# Reading side-chain swaps in an antibody designed against a plasmid stabilization protein

The target was a plasmid stabilization system protein from the Chryseobacterium group: MKITISETARISLEEIIDFLQAKWTAKEIAILQTDIRKFRQTMIDDILKHQSLEKFPNIKFTFIGKKQIKLFYEIKTDEIVIKLFWHCKKDPLQLKYLLNKYYKKSEV

The starting binder was an antibody Fv, a pair of heavy-chain and light-chain variable domains: VH: QITLKESGPTLVKPTQTLTLTCTVSGFSLTSLQVNWIRQPPGKALEWLGVIRPNDEKFYNAAFMSRLTITKDNSKNQVVLTMNNMDPVDTATYYCARPGSPGSLSSLDYWGQGTLVTVSS VL: DIQMTQSPSSLSASVGDRVTITCKASQDIPALTAWYQQKPGKAPKLLIYDFNWDNTGVPDRFSGSGYGTDFTFTISSLQPEDIATYFCQQYYRHRKTFGQGTKLEIK

Predicted complex (target, then binder):
Amino acid sequence: MKITISETARISLEEIIDFLQAKWTAKEIAILQTDIRKFRQTMIDDILKHQSLEKFPNIKFTFIGKKQIKLFYEIKTDEIVIKLFWHCKKDPLQLKYLLNKYYKKSEV
Amino acid sequence: QITLKESGPTLVKPTQTLTLTCTVSGFSLTSLQVNWIRQPPGKALEWLGVIRPNDEKFYNAAFMSRLTITKDNSKNQVVLTMNNMDPVDTATYYCARPGSPGSLSSLDYWGQGTLVTVSS
Amino acid sequence: DIQMTQSPSSLSASVGDRVTITCKASQDIPALTAWYQQKPGKAPKLLIYDFNWDNTGVPDRFSGSGYGTDFTFTISSLQPEDIATYFCQQYYRHRKTFGQGTKLEIK
């Protein structure tokens, strides 16, 4: 199972790390980096236990970075695609807008 | 396609002010930072500074007193100004940006570099 | 600014050898580091950066690791085209610092 990352996810991660460099210690940022490495090593069965979004049932999420960051991802046939990183203190209406804009359901 | 190109090559005399322009294409200066780096002949890379999309600037402490980075978003230009040039400032000067997506300020796209010679 | 002390300054090895280059940071940093390859007369090329996302066009023989102050770059099986100077870089808190470089030669 290959784990890949979307362009939107890369940009959102960069923005989060940029923000955190002013707020978190080097150790706390290293914990986030470790959590992402652990996610990439997670067995597929453990990933399937994560919550799905109500409006986007093909997208699941988990918490990383001291439970302050949501990692959104999609499971496809031969890969897991990381779709978005989101800081939990940001406006949840903005999250809904972003998910609607980029990941609107196109499946029948 | 993403490109960065430094102006020059340039010859300056000691004590004069260096001005270099990096012209960018394929991305917006409102979206991505641009860094300046130099390399004296046969020596290590030296990071000079960065200008970010929101116009925030960070400089290498060793050059901070004589270094200014500005930009013009509409002209796709980033300008390095360095005062009081000395022969030890002779180097190839590069502009560079991080890769996007997934880059966390590592430098993925570089200009070809421009030689700046400082001599009497 | 954070200093990056790179060693060795030069290295000679045979094709197929495992090559290791190290950088030591002057303080604890997160793994916001990168490794560059530079051939004569060319701009540096980014090989490895944090999170180790698969970079298109970078051979699998190149890898990076490290935490705190100690960072390592490895070529698992040296190839003739790997003749170059290699630089480490940190980019913690918007400021960047390069190591002094390692000139790699092949016997």

Residues are numbered sequentially along each chain, not by an antibody scheme. All structures were computed, and every verdict on binding came from a prediction about the interface, not a measurement.

The site was mostly helical. Its hydrophobic part included target Leu13, Ile17, Ile29 and Ile36, with Ile5 and Ile82 on strands, and was covered by the light-chain loops CDR-L1 and CDR-L2. Its polar residues included target Arg10, Glu14, Asp18 and Gln21, for which both chains supplied partners.

## Candidate 1: heavy-chain T30P with light-chain L32F, R93G and H94G

These four swaps gave a predicted loss against the starting design. Light-chain Leu32 had packed against target Ile17, while light-chain Arg93 had hydrogen-bonded to target Gln21 and Trp24, and its neighbour His94 to target Asp18. Heavy-chain Thr30 had made no lasting contact.

The variant could not be placed reliably on the target. The glycines may have loosened CDR-L3 as well as removing its side chains, but no single swap could be blamed.

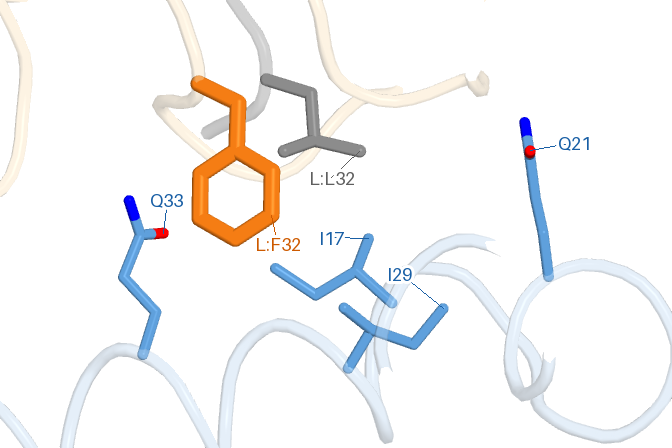
Light-chain L32F is shown near target Ile17, Gln21, Ile29 and Gln33, with the old side chain gray, the new one orange and target residues blue. Here and below, any dashes link polar atoms that lie close in one sampled model; a bond that most other predictions lack is treated as absent in the text.

## Candidate 2: heavy-chain R52H and P101R with light-chain D28W and W53E

This set was expected to hurt. Heavy-chain Arg52 had formed a salt bridge with target Asp18, and heavy-chain Pro101 had rested on target Ile11. Light-chain Asp28 had only grazed the target, whereas light-chain Trp53 had covered target Ile5, Ile36, Arg40 and Ile82.

No trustworthy pose emerged. A charged glutamate among isoleucines was one plausible cause, since burying it would strip away its water.

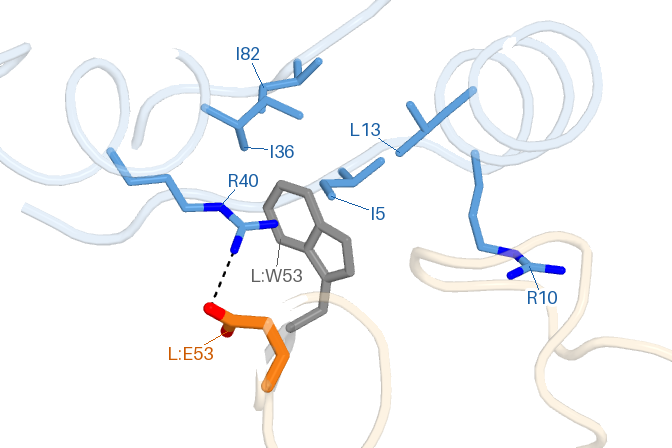
Light-chain W53E is shown among target Ile5, Ile36, Arg40 and Ile82.

## Candidate 3: light-chain Y92H

Y92H alone brought a large predicted loss. In CDR-L3, the tyrosine had packed against target Ala26 and hydrogen-bonded to its backbone. With histidine the pose became uncertain, perhaps because the shorter, more polar side chain could not do both jobs.

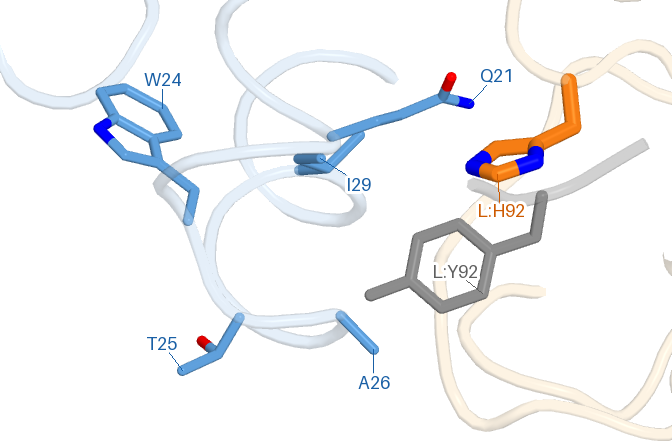
Light-chain Y92H is shown beside target Trp24, Thr25, Ala26 and Ile29.

## Candidate 4: light-chain N52F

N52F was expected to help, and this candidate became the best design so far. The CDR-L2 asparagine had made a backbone hydrogen bond to target Arg40, while phenylalanine only brushed target Gln33 and Arg40. Elsewhere, light-chain Tyr67 gained packing against target Ala30, and light-chain Trp53 lost it against target Ile36. These contacts did not clearly explain the gain.

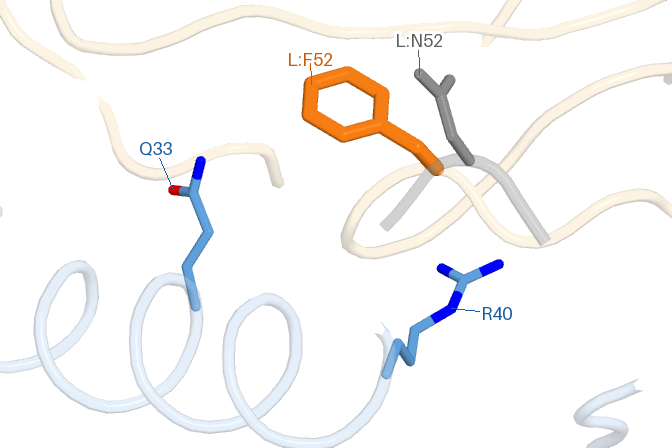
Light-chain N52F is shown with target Gln33 and Arg40.

## Candidate 5: light-chain F51L

A predicted loss followed F51L. Phenylalanine had lain against target Ile17, Leu32, Gln33 and Ile36, but leucine kept only a glancing contact with Gln33. Light-chain Phe52 picked up packing against target Leu13 and Ile36, while other packing against target Arg10, Ile11 and Gln33 disappeared. Being hydrophobic was apparently insufficient without the broad ring.

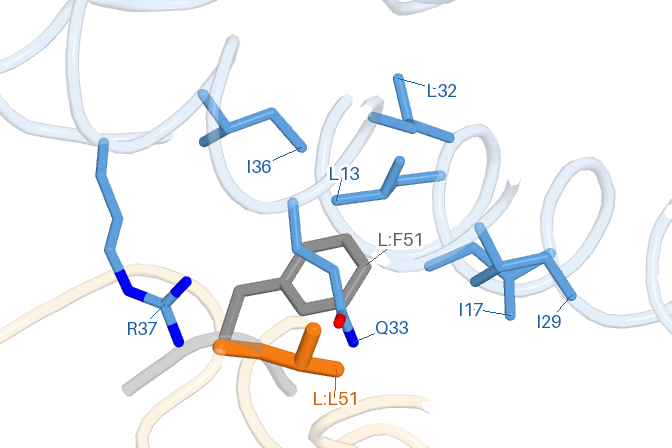
Light-chain F51L is shown among target Leu13, Ile17, Leu32, Gln33 and Ile36.

## Candidate 6: light-chain P30L

P30L was expected to hurt badly. The CDR-L1 proline had sat against target Ala26 and Ile29, and the leucine variant had no dependable placement. Proline restricts its own backbone, so it may have held the loop in a useful shape.

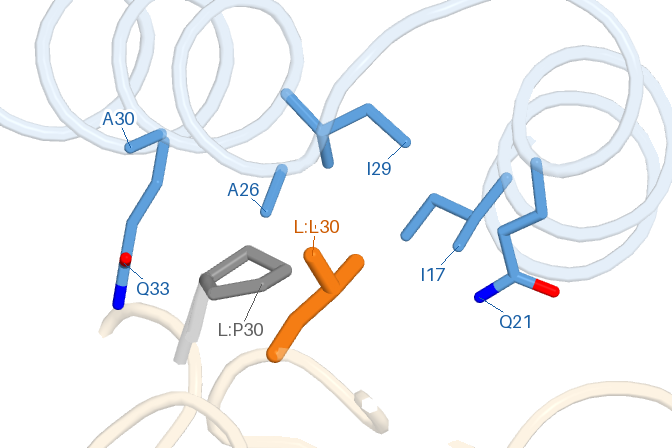
Light-chain P30L is shown near target Ala26, Ile29, Ala30 and Gln33.

## Candidate 7: light-chain T33D

T33D produced a large predicted loss, although neither residue touched the target steadily. Heavy-chain Arg52 lost its salt bridge to target Asp18, and heavy-chain Ser100 traded contacts with target Ile11 and Glu14 for ones with Glu7. The effect seemed indirect: a new charge within the antibody may have disturbed nearby loops.

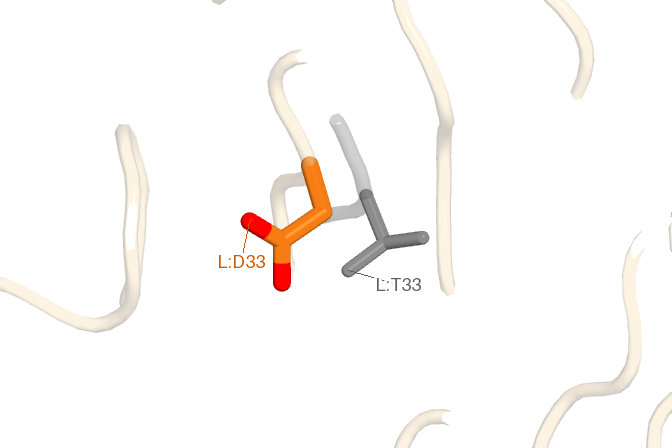
Light-chain T33D is shown with no target residue close enough to draw.

## Candidate 8: heavy-chain G99F

G99F gave a predicted gain and was carried forward alongside light-chain N52F. The CDR-H3 glycine had scarcely reached target Arg10, whereas phenylalanine packed against target Glu7, Arg10 and Ile11. Even charged side chains have carbon stems on which a ring can rest, and covering this surface probably helped.

Other contacts shifted too. Light-chain Asp50 gained a salt bridge to target Arg10, and light-chain Phe52 a backbone hydrogen bond to target Arg40. Among the losses was the salt bridge from heavy-chain Arg52 to target Asp18, which therefore appeared dispensable.

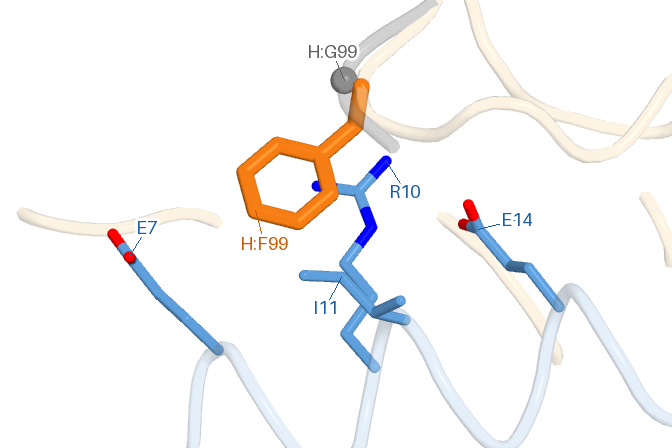
Heavy-chain G99F is shown with target Glu7, Arg10, Ile11 and Glu14.

## Candidate 9: heavy-chain L104S

L104S left predicted binding about the same and was not kept. Leucine had packed against target Ile17 and Gln21, while serine hydrogen-bonded to Gln21. Light-chain Tyr92 and Arg93 also gained contacts with that glutamine, possibly offsetting the lost packing.

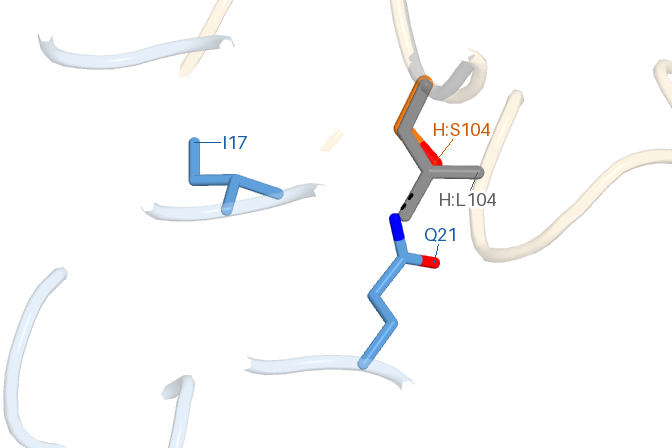
Heavy-chain L104S is shown beside target Ile17 and Gln21.

## Candidate 10: heavy-chain F99H and G102R with light-chain P30F and Y92H

Together these swaps were expected to hurt greatly, and no reliable pose was found. They replaced heavy-chain Phe99, which had covered target Glu7, Arg10 and Ile11, and both light-chain residues resting on target Ala26. They also put a long arginine where glycine had just reached target Asp18. Y92H had already been damaging alone, though the others could have contributed.

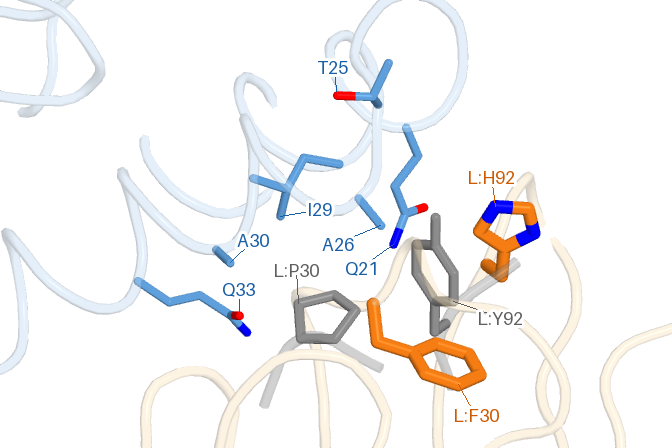
Light-chain P30F and Y92H are shown around target Thr25, Ala26, Ile29 and Ala30.

## Candidate 11: heavy-chain P53Y, G102A and S103K with light-chain D54E

This combination brought a predicted gain, and all four swaps joined the best design so far. Light-chain Glu54 formed a salt bridge with target Arg40, where the shorter aspartate had made no stable contact. Heavy-chain Ala102 packed against target Glu14, where glycine had only skimmed target Asp18.

Heavy-chain Lys103 kept a backbone hydrogen bond to target Asp18 but lost serine's side-chain bonds to Asp18 and Gln21. Heavy-chain position 53 had no steady contact before or after. Glutamate's reach and alanine's methyl group were plausible contributors, but neither was tested alone.

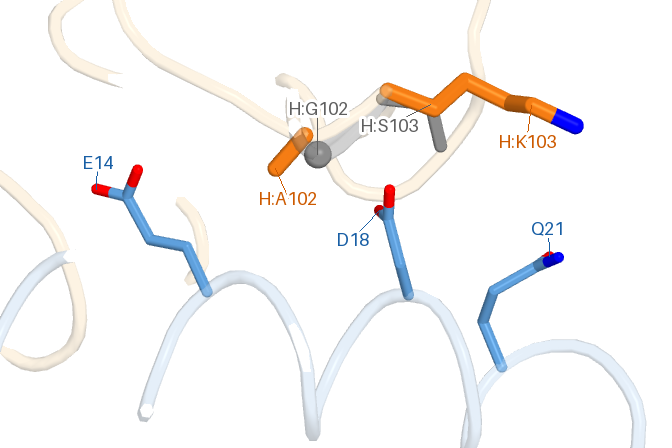
Heavy-chain S103K and G102A are shown with target Glu14, Asp18 and Gln21.

## Candidate 12: light-chain A31V

A31V was expected to hurt. Valine still packed against target Gln33 but lost alanine's backbone hydrogen bond to it. Light-chain Gly66 lost its bond to the same glutamine, and light-chain Tyr67 its packing against target Ala30. The branched side chain may have prevented a close backbone approach.

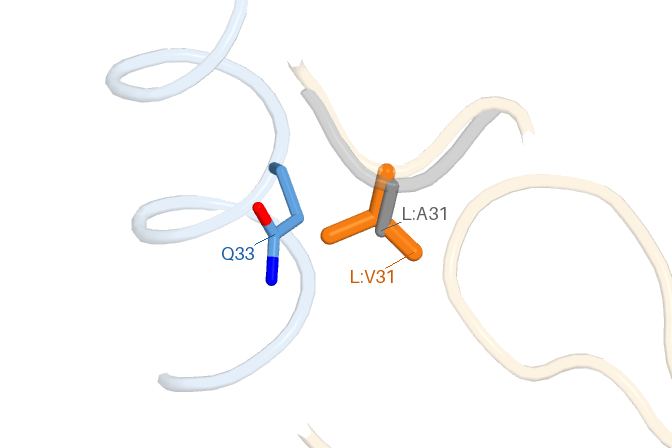
Light-chain A31V is shown next to target Gln33.

## Candidate 13: light-chain F51Y

The result of F51Y was a predicted loss. Phenylalanine had contacted target Leu13, Ile17, Leu32, Gln33 and Ile36, but tyrosine lay against target Arg37 instead. The salt bridge from light-chain Asp50 to target Arg10 also broke. The added hydroxyl probably suited the largely hydrophobic patch poorly.

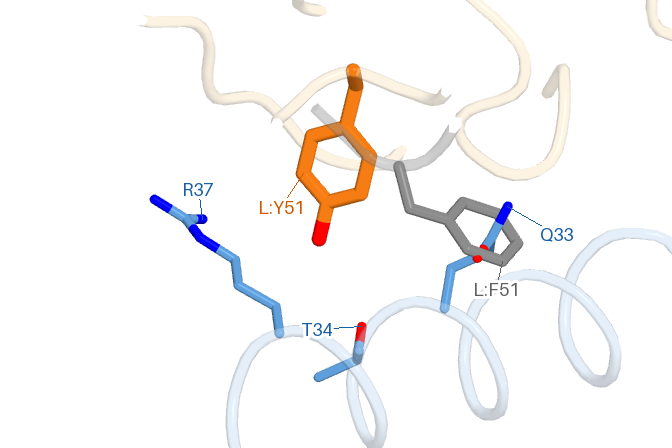
Light-chain F51Y is shown near target Gln33, Thr34 and Arg37, with the old binder laid onto the new pose.

## Candidate 14: heavy-chain L104S

On the updated design, L104S was again predicted to be roughly neutral and was left out. Both residues made a backbone hydrogen bond to target Asp18, and serine replaced packing against target Gln21 with a hydrogen bond. Either chemistry seemed acceptable here.

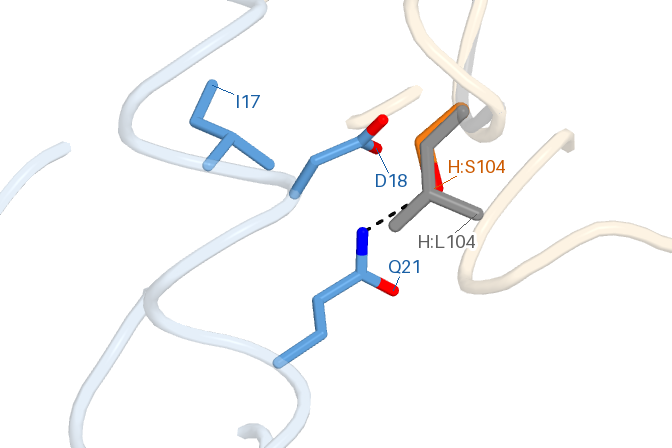
Heavy-chain L104S is shown with target Ile17, Asp18 and Gln21.

## Candidate 15: heavy-chain S100M and L104K with light-chain W53H and N55W

These swaps led to a large predicted loss, with a pose too uncertain to interpret. Heavy-chain Ser100 had hydrogen-bonded to target Glu14, heavy-chain Leu104 had packed against target Gln21, and light-chain Asn55 had grazed target Arg10. Light-chain Trp53 had spanned target Ile3, Thr4, Ile5, Ile36, Arg40 and Ile82. Histidine probably could not cover that surface, but its share of the loss was unknown.

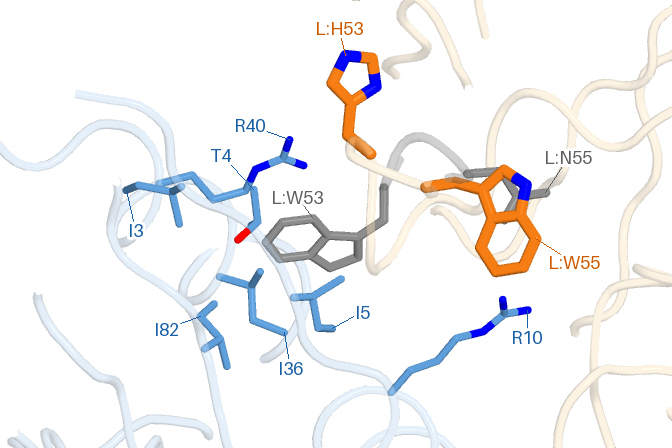
Light-chain W53H and N55W are shown near target Ile3, Ile5, Arg10, Ile36, Arg40 and Ile82, with the variant laid onto the earlier design's pose.

## Candidate 16: light-chain P30L

Repeated on the best design so far, P30L gave a predicted loss. This time leucine packed against target Ala26 and Ile29, as proline had. However, hydrogen bonds vanished between light-chain Ala31 and target Gln33, and between light-chain Tyr92 and target Ala26. This supported the idea that proline positioned its neighbours.

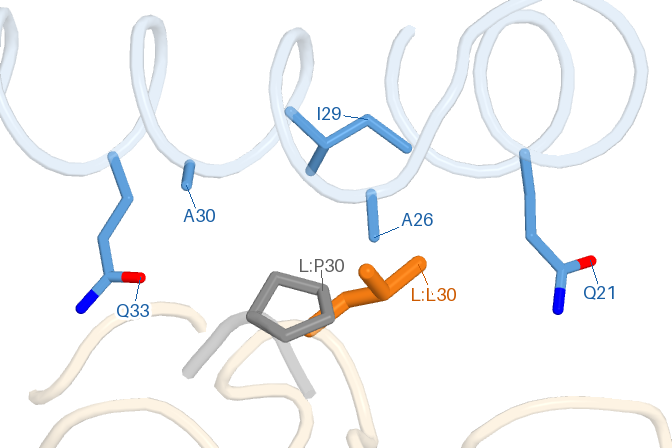
Light-chain P30L is shown among target Gln21, Ala26, Ile29, Ala30 and Gln33.

## The final design

The overall best was candidate 11: VH: QITLKESGPTLVKPTQTLTLTCTVSGFSLTSLQVNWIRQPPGKALEWLGVIRYNDEKFYNAAFMSRLTITKDNSKNQVVLTMNNMDPVDTATYYCARPFSPAKLSSLDYWGQGTLVTVSS VL: DIQMTQSPSSLSASVGDRVTITCKASQDIPALTAWYQQKPGKAPKLLIYDFFWENTGVPDRFSGSGYGTDFTFTISSLQPEDIATYFCQQYYRHRKTFGQGTKLEIK

It carried heavy-chain P53Y, G99F, G102A and S103K, with light-chain N52F and D54E. Its predicted binding was far better than that of the starting design, and its interface was modelled with confidence.

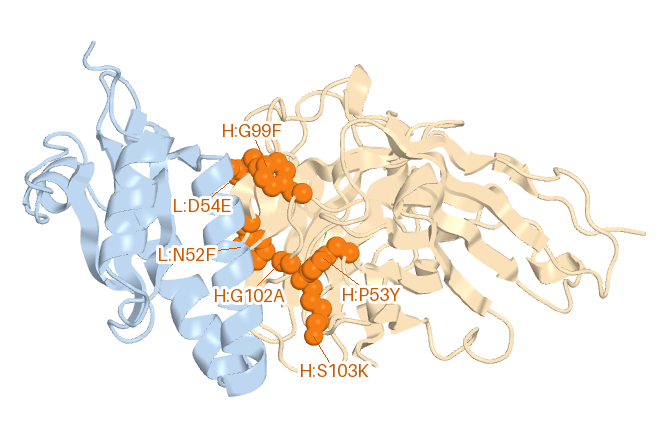
The final complex is shown with the target pale blue, the binder pale orange and the side chains that differ from the start as orange spheres.

## What this target wants from a binder

The predictions favored large aromatic side chains over the hydrophobic surface: light-chain Phe51 against the target's helices and, on less direct evidence, light-chain Trp53 reaching its strands. Around target Ala26 and Gln33, they favored light-chain Tyr92 and the compact Pro30 and Ala31. Light-chain Phe52 was also preferred, for unclear reasons.

On the polar surface, they favored heavy-chain Phe99 across target Glu7, Arg10 and Ile11. Acidic partners for the target's arginines accompanied the predicted gains, with light-chain Asp50 and heavy-chain Asp108 at Arg10, and light-chain Glu54 at Arg40. Heavy-chain position 104 accepted either leucine or serine.

The predictions argued against light-chain leucine or tyrosine at 51, leucine at 30, valine at 31 and histidine at 92. They also disfavored aspartate at light-chain 33, even though that position made no steady contact with the target.